The target is the magnetosome protein MamB from Magnetospira sp.

Target sequence: MGSSHHHHHHSSGLVPRGSHMNDVLVDAYNIAKDSQHVHGVHYIRGRNVGEDVHLDINIYVDADLKVFESDLVADAIRRKIEAEVDHVRDVHVGVTPVRIAA

Starting antibody Fv, numbered sequentially along each chain: VH: QVQLKESGPGLVAPSQSLSITCTVSGFSLSSYAVHWVRQPPGKGLEWLGVIYKNGDTDYNSALMSRVSISKDNSKSQVFLKMKSLQTDDTAMYYCARSETYSSVSRGGMRYWGQGTSVTVSS VL: QAVVTQESALTTSPGETVTLTCRSSTGAVTTSNYANWVQEKPDHLFTGLIGGTSNRFPGVPARFSGSLIGDKAALTITGAQTEDEAIYFCALRIKNEWVFGGGTKLTVL

Here is the predicted structure of the unmutated complex.
Amino acid sequence: MGSSHHHHHHSSGLVPRGSHMNDVLVDAYNIAKDSQHVHGVHYIRGRNVGEDVHLDINIYVDADLKVFESDLVADAIRRKIEAEVDHVRDVHVGVTPVRIAA
Amino acid sequence: QVQLKESGPGLVAPSQSLSITCTVSGFSLSSYAVHWVRQPPGKGLEWLGVIYKNGDTDYNSALMSRVSISKDNSKSQVFLKMKSLQTDDTAMYYCARSETYSSVSRGGMRYWGQGTSVTVSS
Amino acid sequence: QAVVTQESALTTSPGETVTLTCRSSTGAVTTSNYANWVQEKPDHLFTGLIGGTSNRFPGVPARFSGSLIGDKAALTITGAQTEDEAIYFCALRIKNEWVFGGGTKLTVL
């Protein structure tokens, strides 16, 4: 029993069976940073919903990408997170354009 | 009980194609990734690729033009296809199931098949 | 092409602690490489031991542990047993590929 608001646990007082928040966040971060056309991770947030983690992740992409190209990058990352990461659901991947030197 | 079993042609001529089937039991292919790994005689292991639970793949970049991995979830089968074989493709070929656990989702290769021997010779 | 390097052979005695290491040519090994340790026994009997650097697979004896030591991944066998005589491979995730080391032959005398 007992809820903890340390590092990666929920703030709601719920204690889901087998918390996966830290592992999900780390794995999703690594997938995103290693993906083609990604120039860094702007932020990553998770929330516990039952046994699962709902993810909101934002990546930096080259400002010169067309809108449809950045959508393809985001969708590819979403698919890869869903394919590789257990205990994740409702993955949202947003983009933030940045200017690439050189 | 988790089991994987490879079945392949044994002997293949150079320049021809290889097809190996990994038949699995004790788990669902919709829940786990399956890797392909080979070991040439007297040598170490070489990772060939992986098929994820959703059917997406990653390949060894040195071989990706020649290697294709697919599966049939309903038949509990994973397929390795490899074209343009050379004699240095002679090896034991293994399939291996990923592990899923709470601390790491990029699981390594926990359960391995017994392997199937493939010799590429004229 | 990344190269993963392991000791070619190590010898230990029953009850001793031995550590096997795993180095990457691309730089320091970190948790982002998800180091995986696999045991090979005679006749091509492969069994996974550890994934994600330190996570022991269910059923693997507690004497096996994984860690990072300096710039390397490490497999430590605390209180080696004669049945631990085997070849041990590490594999590192580098980008979207797995790269195996050459394997360490462990002899337990």
């Amino acid at each position: 029993m007992g809820s903890s608001h340390h590092h990666h646990h929920h703030s709601s007082g719920l204690v889901p069976r087998g918390s996966h928040m830290n592992d999900v966040l780390v794995d999703a971060y690594n997938i995103a940073k290693d993906s083609q056309h990604v120039h860094g991770v702007h932020y990553i947030r998770g929330r516990n919903v039952g046994e699962d983690v709902h993810l909101d992740i934002n990546i930096y992409v080259d400002a010169d990408l067309k809108v449809f190209e950045s959508d393809l990058v985001a969708d590819a990352i979403r698919r890869k997170i869903e394919a590789e990461v257990d205990h994740v659901r409702d993955v949202h991947v947003g983009v933030t354009p940045v200017r690439i030197a050189a | 009980q988790v089991q994987l079993k490879e079945s392949g042609p044994g002997l293949v001529a150079p320049s021809q194609s290889l097809s190996i089937t990994c038949t699995v039991s004790g788990f669902s292919l919709s829940s786990y990734a399956v890797h392909w790994v080979r070991q040439p005689p007297g040598k170490g292991l070489e990772w060939l690729g992986v098929i994820y639970k959703n059917g997406d793949t990653d390949y060894n970049s040195a071989l990706m033009s020649r290697v294709s991995i697919s599966k049939d979830n309903s038949k509990s089968q994973v397929f390795l296809k490899m074209k343009s074989l050379q004699t240095d493709d002679t090896a034991m070929y293994y399939c291996a199931r990923s592990e899923t656990y709470s601390s790491v989702s990029r699981g390594g290769m926990r359960y391995w098949g017994q392997g199937t021997s493939v010799t590429v010779s004229s | 092409q990344a190269v993963v390097t392991q000791e070619s052979a190590l010898t230990t005695s029953p009850g001793e602690t031995v550590t096997l290491t795993c180095r990457s040519s691309t730089g320091a090994v970190t948790t982002s490489n998800y180091a995986n340790w696999v045991q090979e026994k005679p006749d091509h009997l492969f069994t996974g031991l550890i994934g994600g650097t330190s996570n022991r697979f269910p059923g693997v004896p507690a004497r096996f542990s994984g860690s990072l030591i300096g710039d390397k991944a490490a497999l430590t066998i605390t209180g080696a047993q004669t049945e631990d005589e085997a070849i041990y491979f590490c594999a590192l995730r580098i980008k979207n590929e797995w790269v195996f080391g050459g394997g360490t032959k462990l002899t337990v005398l």

All structures and effects described here were computed by comparing predicted interfaces, and none was measured.

## Mutant 1: VL Tyr34→Leu

The binder carrying VL Tyr34→Leu was predicted to fall far short of the parent sequence, at this point the starting design. In CDR-L1, the tyrosine had hydrogen-bonded to Asp27 and Asn30 on a target helix and rested against Asp27. Leucine cannot make those bonds, which may be why no reliable complex emerged. The tyrosine stayed.

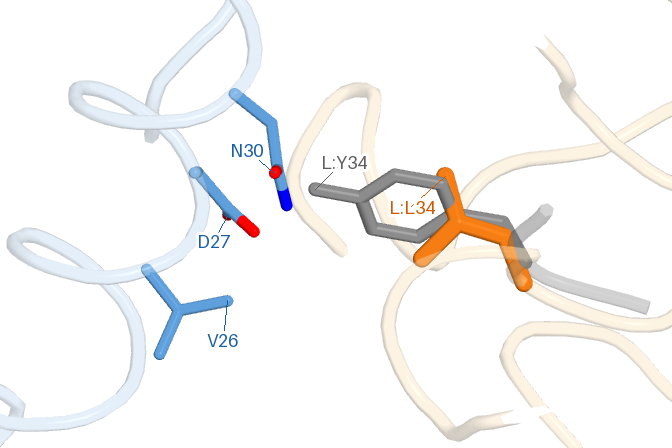
VL Tyr34→Leu beside target Val26, Asp27 and Asn30, with the old side chain in gray, the new one in orange and target residues in blue. In every panel, a dashed line is a polar contact in that particular model; some don't hold up in repeat predictions, and the text doesn't count them.

## Mutant 2: VH Ser102→Asn/Arg106→Val

VH Ser102→Asn/Arg106→Val was evaluated in CDR-H3, and the predicted effect was strongly unfavorable. VH Ser102 had only grazed target Asp23, while VH Arg106 had lain against target Glu84 and formed a salt bridge with it. Valine removed that charge, but with two substitutions and no dependable pose, neither could be singled out. Both were dropped.

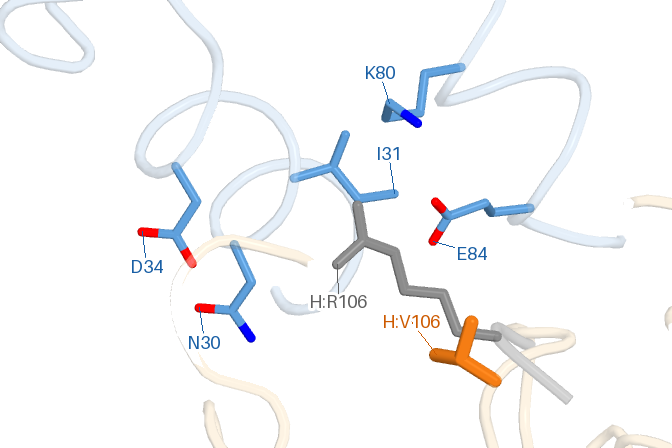
VH Arg106→Val with target Asn30, Ile31, Asp34, Lys80 and Glu84.

## Mutant 3: VH Asp56→Phe

Given VH Asp56→Phe, the model expected greatly improved binding. This CDR-H2 position traded a salt bridge with target Arg79 for packing against both Arg79 and Lys80. Arginine and lysine have long hydrocarbon stems, and covering them with a ring was probably worth more than an exposed ion pair.

Elsewhere, VH Tyr52 gained a hydrogen bond to target Glu84, the VH Ser102 backbone gained one to Asp86, and VH Arg106 moved its salt bridge from Glu84 to Asp23. This mutant became the parent sequence.

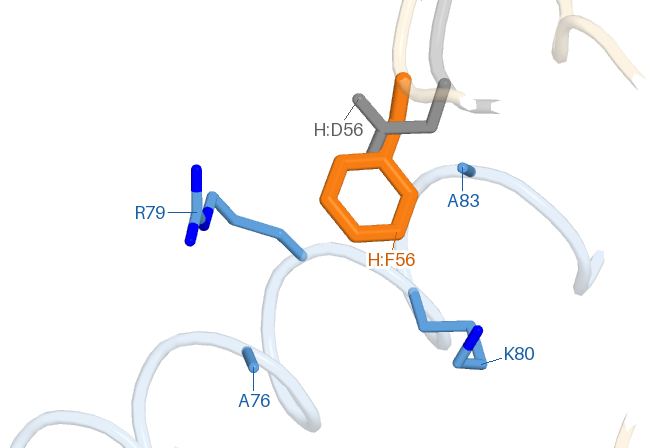
VH Asp56→Phe with target Ala76, Arg79, Lys80 and Ala83.

## Mutant 4: VH Val104→Arg

The binder bearing VH Val104→Arg was predicted to engage the target less tightly than the parent sequence. The CDR-H3 valine had nestled against target Asp27 and Glu84, whereas arginine merely brushed Asp23 and Val26. VH Arg106 gained a salt bridge to target Asp27, but VH Ser102 lost its backbone bond to Asp86. Despite the surrounding acids, a compact side chain seemed to fit better, and valine was retained.

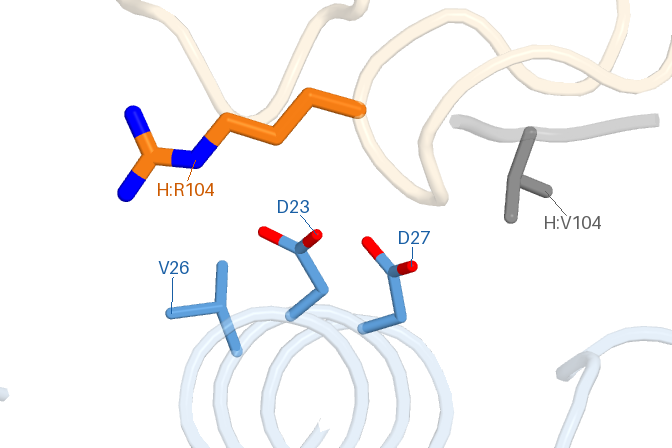
VH Val104→Arg near target Asp23, Val26 and Asp27, with the old binder laid onto the new pose.

## Mutant 5: VH Lys53→Tyr/Ser105→Gly

With VH Lys53→Tyr/Ser105→Gly applied, predicted binding was sharply reduced. VH Lys53 in CDR-H2 had leaned on target Ala83, and VH Ser105 in CDR-H3 had made slight contact with Asp27. The model could not place the mutant with confidence. Losing a positive charge near target Asp86 or loosening the loop with glycine could each have hurt, and neither substitution was kept.

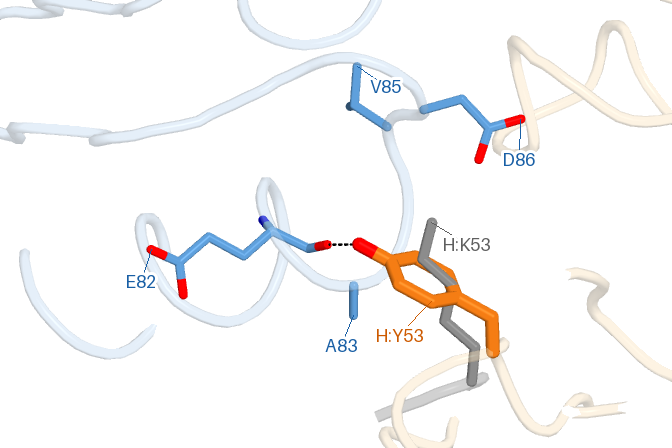
VH Lys53→Tyr with target Glu82, Ala83, Val85 and Asp86.

## Mutant 6: VH Ser103→Ala

Carrying VH Ser103→Ala, the binder formed a modelled interaction that roughly matched that of the parent sequence. The CDR-H3 serine had hydrogen-bonded to target Glu84, and alanine made no lasting contact. That bond apparently contributed little, as can happen when water is an equally good partner. The parent sequence kept its serine.

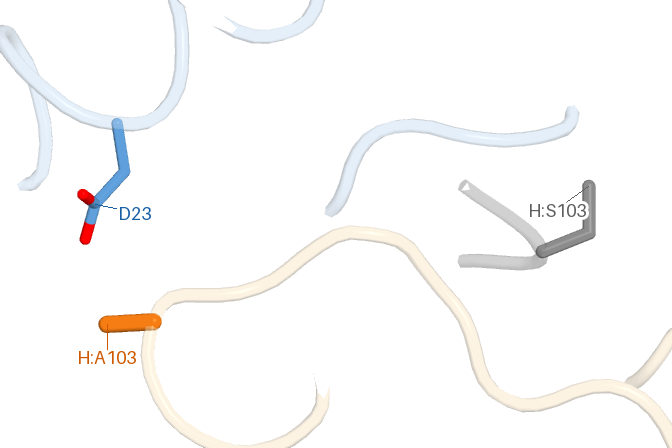
VH Ser103→Ala near target Asp23, with the old binder laid onto the new pose.

## Mutant 7: VH Asn54→Phe

The binder with VH Asn54→Phe underperformed the parent sequence by a wide margin in the prediction. The asparagine had sat against target Ala83, and the mutant had no trustworthy pose. A ring had helped two positions along in CDR-H2, but here it may have been too bulky or distorted the loop, since asparagine tolerates backbone angles that phenylalanine disfavors. Asparagine remained.

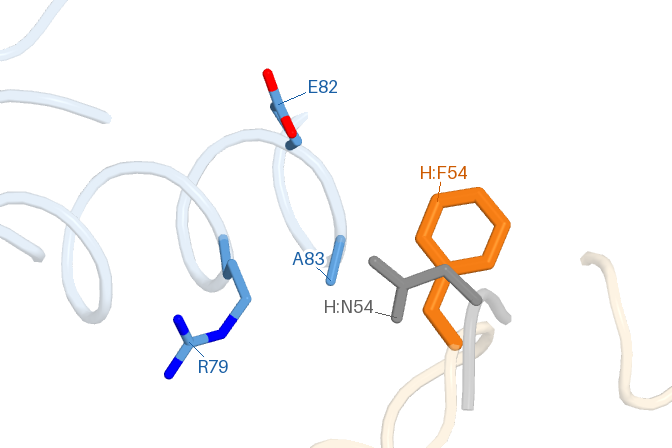
VH Asn54→Phe with target Arg79, Glu82 and Ala83.

## Mutant 8: VH Asp58→Trp

VH Asp58→Trp was assessed next, and the computed call was favorable. The CDR-H2 aspartate had formed a salt bridge with target Lys80. Tryptophan packed against that lysine instead, and VH Phe56 extended its contact to target Ala83. As at position 56, a broad aromatic face seemed to suit this helix better than a complementary charge. The substitution joined VH Phe56 in the parent sequence.

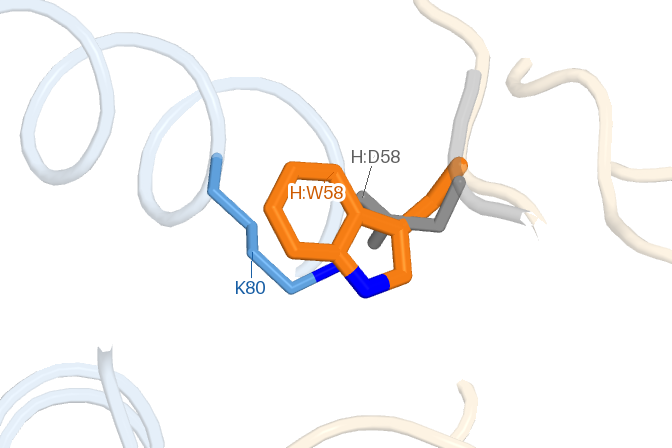
VH Asp58→Trp with target Lys80.

## Mutant 9: VH Ser103→Lys and VL Ser32→Tyr

Given VH Ser103→Lys/VL Ser32→Tyr, the model expected severely diminished binding. VH Ser103 had no persistent target contact in this parent sequence, and VL Ser32 in CDR-L1 only skimmed target Asn30 and Lys33. The mutant could not be positioned reliably, and such meager contacts did not explain why. Either larger side chain might have crowded the interface, and both were discarded.

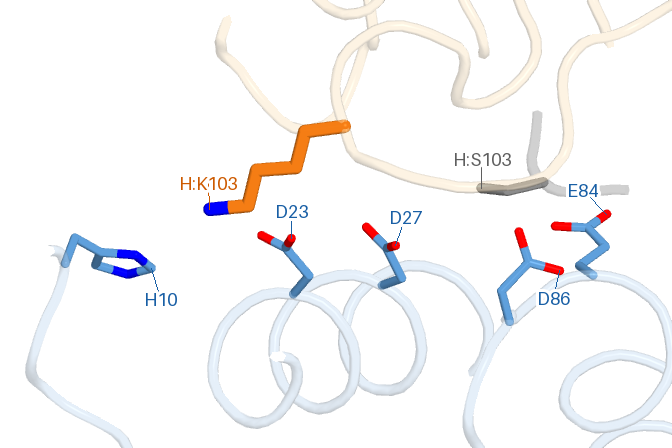
VH Ser103→Lys with target Asp23, Asp27, Glu84 and Asp86, the mutant laid onto the earlier design's pose.

## Mutant 10: VH Thr100→Ser/Ser102→Val

The binder bearing VH Thr100→Ser/Ser102→Val was expected to engage the target more tightly than the parent sequence. Both CDR-H3 residues had been in marginal contact with target Asp86, and VH Ser100 remained so. VH Val102 packed against target Asp23 and Val24 and made a backbone-to-backbone hydrogen bond with Asp86.

Next door, VH Ser103 gained a hydrogen bond to target Asp27 and settled against Asp27 and Val85. The loop appeared better seated, although this mutant alone could not show which substitution was responsible. Both were carried forward.

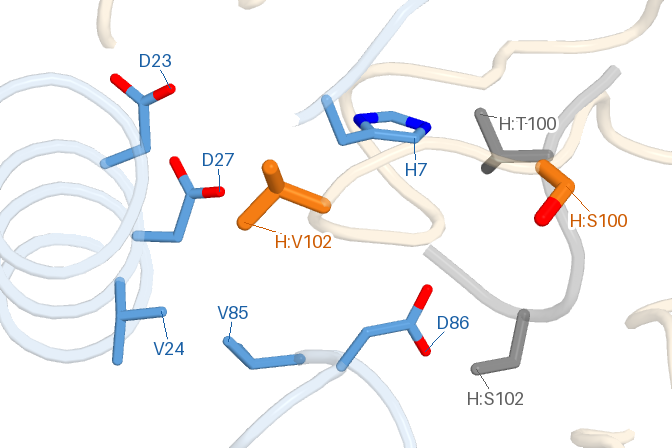
VH Thr100→Ser/Ser102→Val with target Asp23, Val24, Asp27, Val85 and Asp86, the old binder laid onto the new pose.

## Mutant 11: VH Phe56→Thr

With VH Phe56→Thr applied, binding was predicted to be reduced. Phenylalanine had spanned target Arg79, Lys80 and Ala83, while threonine reached only Ala83. VH Val102 also lost contact with target Val24. Together with the original aspartate, this suggested that short polar residues covered too little of the helix, so phenylalanine stayed.

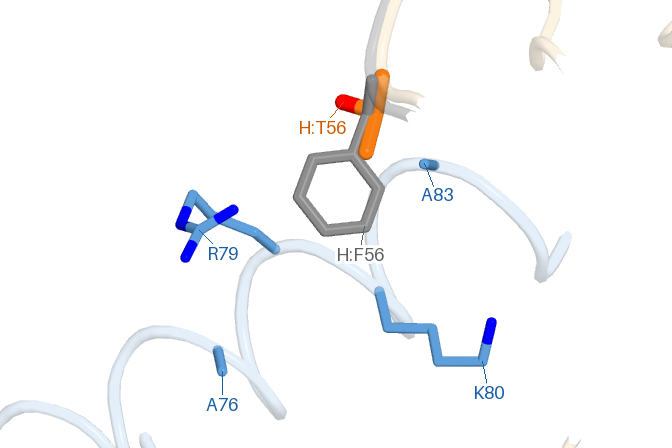
VH Phe56→Thr with target Ala76, Arg79, Lys80 and Ala83.

## Mutant 12: VL Tyr34→His

Carrying VL Tyr34→His, the binder formed a weaker modelled interaction than the parent sequence. Tyrosine had both packed against and hydrogen-bonded to target Asp27 and Asn30. Histidine is also aromatic and polar but probably lacked the reach, making only faint contact with Asp27. New hydrogen bonds from VH Ser100 to target Asp86 and from VL Ser32 to Asn30 did not compensate, and the substitution was rejected.

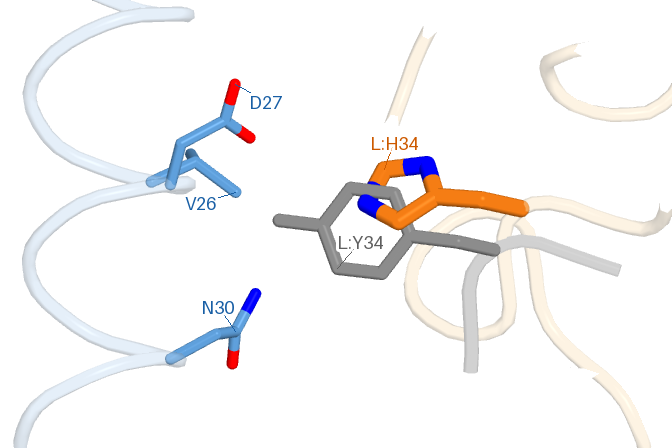
VL Tyr34→His with target Val26, Asp27 and Asn30.

## Mutant 13: VH Arg106→Pro and VL Arg56→Pro

The binder carrying VH Arg106→Pro/VL Arg56→Pro roughly matched the parent sequence in predicted binding. VH Arg106 had made packing contacts and salt bridges with target Asp23 and Asp27, whereas proline rested on Glu84. Neither residue at VL position 56, in CDR-L2, held a stable target contact.

The pose shifted, and VH Val102 lost its packing and its backbone bond. In exchange, VH Ser100, VH Ser103 and the VH Ser105 backbone hydrogen-bonded to target Asp86, Asp23 and Asp27, respectively. These bonds may have offset the losses, making VH Arg106 dispensable in this setting. The parent sequence was unchanged.

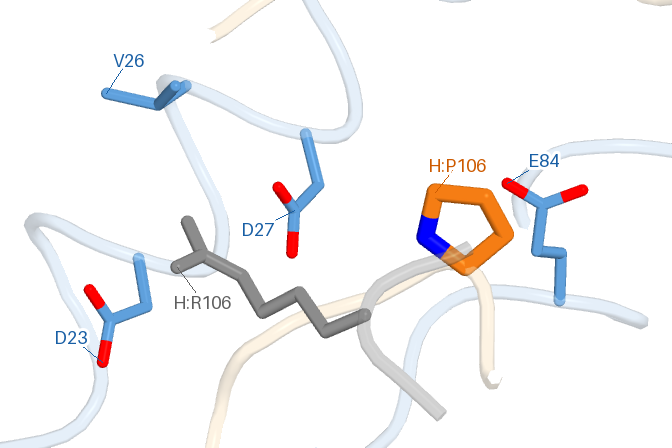
VH Arg106→Pro with target Asp23, Val26, Asp27 and Glu84.

## Mutant 14: VH Ser105→Tyr

VH Ser105→Tyr was evaluated, and the predicted effect was unfavorable. In this parent sequence, the serine bonded to target Glu84 through both its backbone and its hydroxyl, while tyrosine found no consistent partner.

VH Ser100 gained a bond to target Asp86, and VH Tyr101 and VH Val102 picked up packing on Glu84 and Val85, respectively. However, VH Val102 lost its backbone bond to Asp86, and VH Ser103 let go of Asp27. The ring probably could not fit where serine had anchored CDR-H3, and serine was kept.

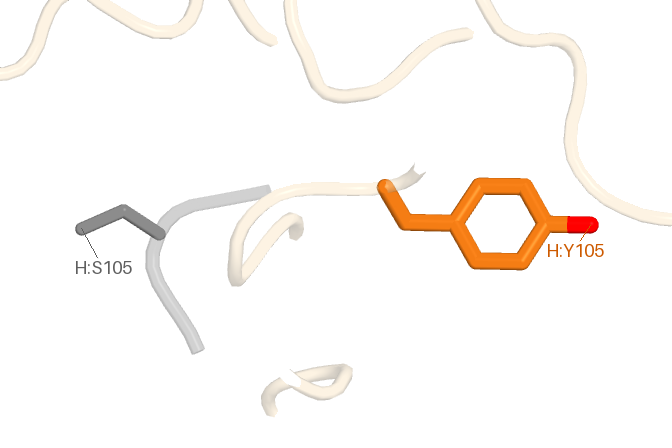
VH Ser105→Tyr with the old binder laid onto the new pose and no target residue near enough to draw.

## Mutant 15: VH Tyr101→Ile

Given VH Tyr101→Ile, the model expected essentially unaltered binding. The tyrosine had only glanced off target Asp86, and isoleucine made no sustained contact. Although it lay within CDR-H3, this side chain seemed to carry little of the interface. The substitution was not adopted.

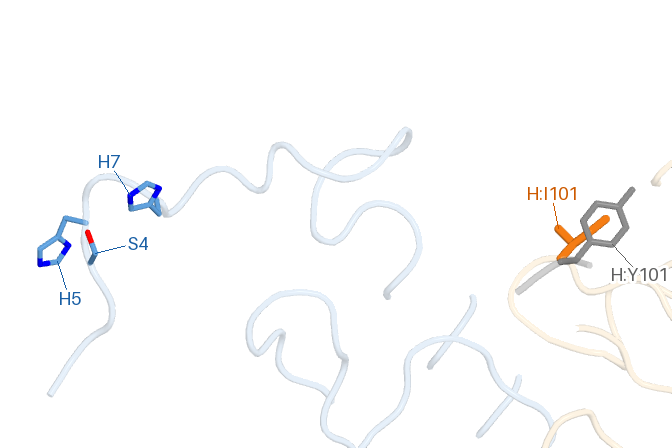
VH Tyr101→Ile with target Ser4, His5 and His7.

## Mutant 16: VL Tyr34→Ser

The binder bearing VL Tyr34→Ser was predicted to engage the target far less tightly than the parent sequence. Serine kept none of the tyrosine's contacts with target Asp27 and Asn30, and the pose moved. VL Lys95 came to rest on target Asp34, but VH Val102 lost its packing on Asp23 and Val24, as did VH Ser103 on Asp27. Taken with leucine and histidine, this implied a need for a hydrogen-bonding group held out on a long, rigid side chain. Tyrosine stayed.

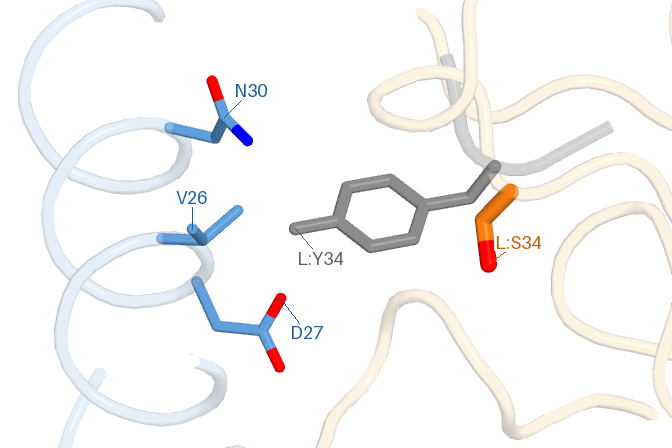
VL Tyr34→Ser with target Val26, Asp27 and Asn30.

## Mutant 17: VH Val102→Ser

With VH Val102→Ser applied, predicted binding was about maintained. Serine replaced the packing on target Asp23 and Val24 with a hydrogen bond to Asp23 and preserved the backbone bond to Asp86, while VH Ser103 lost contact with Val85. Because this reversed half of mutant 10 at no clear cost, VH Thr100→Ser may have supplied much of that gain, though its own slight contact did not explain how. The parent sequence kept valine.

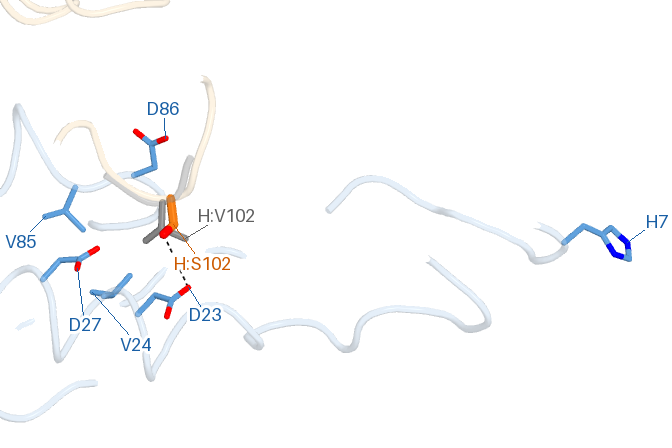
VH Val102→Ser with target Asp23, Val24, Asp27, Val85 and Asp86.

## The resulting design

The best design was mutant 10, which carried VH Asp56→Phe/Asp58→Trp/Thr100→Ser/Ser102→Val and an unchanged VL. It had a confidently modelled interface and was predicted to bind far better than the starting design.

Final sequence: VH: QVQLKESGPGLVAPSQSLSITCTVSGFSLSSYAVHWVRQPPGKGLEWLGVIYKNGFTWYNSALMSRVSISKDNSKSQVFLKMKSLQTDDTAMYYCARSESYVSVSRGGMRYWGQGTSVTVSS VL: QAVVTQESALTTSPGETVTLTCRSSTGAVTTSNYANWVQEKPDHLFTGLIGGTSNRFPGVPARFSGSLIGDKAALTITGAQTEDEAIYFCALRIKNEWVFGGGTKLTVL

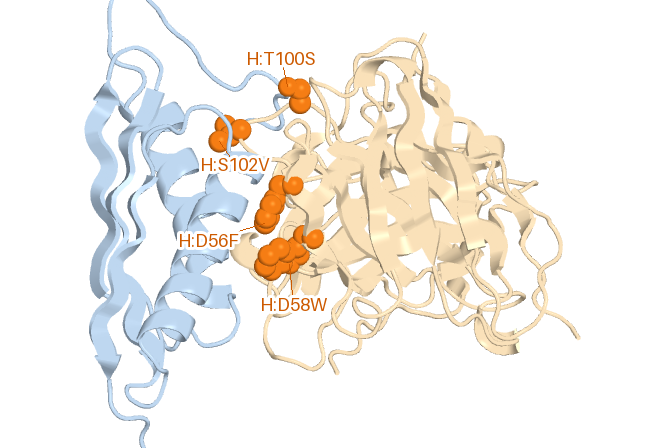
The whole final complex, with the target in pale blue, the binder in pale orange and side chains that differ from the start as orange spheres.

## What MamB wants from a binder

The predictions favored aromatic side chains at VH 56 and 58, covering target Arg79, Lys80 and Ala83, over acids that paired with the basic residues. Around them, VH Tyr52 bonded to target Lys80 and Glu84, VH Lys53 paired with Asp86, and VH Asn54 rested on Ala83.

On the other target helix, they favored VL Tyr34, whose ring and hydroxyl served Asp27 and Asn30 together. VL Arg93 paired with target Glu84, and VL Asn96 contacted Ile31, Asp34, Ser35 and Lys80, but neither was varied.

In CDR-H3, the predictions favored small residues: serine at VH 100, valine or serine at 102, serine or alanine at 103, valine at 104 and serine at 105. These let the loop lie close enough for backbone hydrogen bonds to target Glu84 and Asp86. VH Tyr101 was replaceable, as was VH Arg106 in one double mutant with a shifted pose.

The substitutions to avoid, by these predictions, were leucine, histidine or serine at VL 34, short polar residues at VH 56, phenylalanine at VH 54, and large side chains at VH 104 or 105, even a positive one among the target's acids.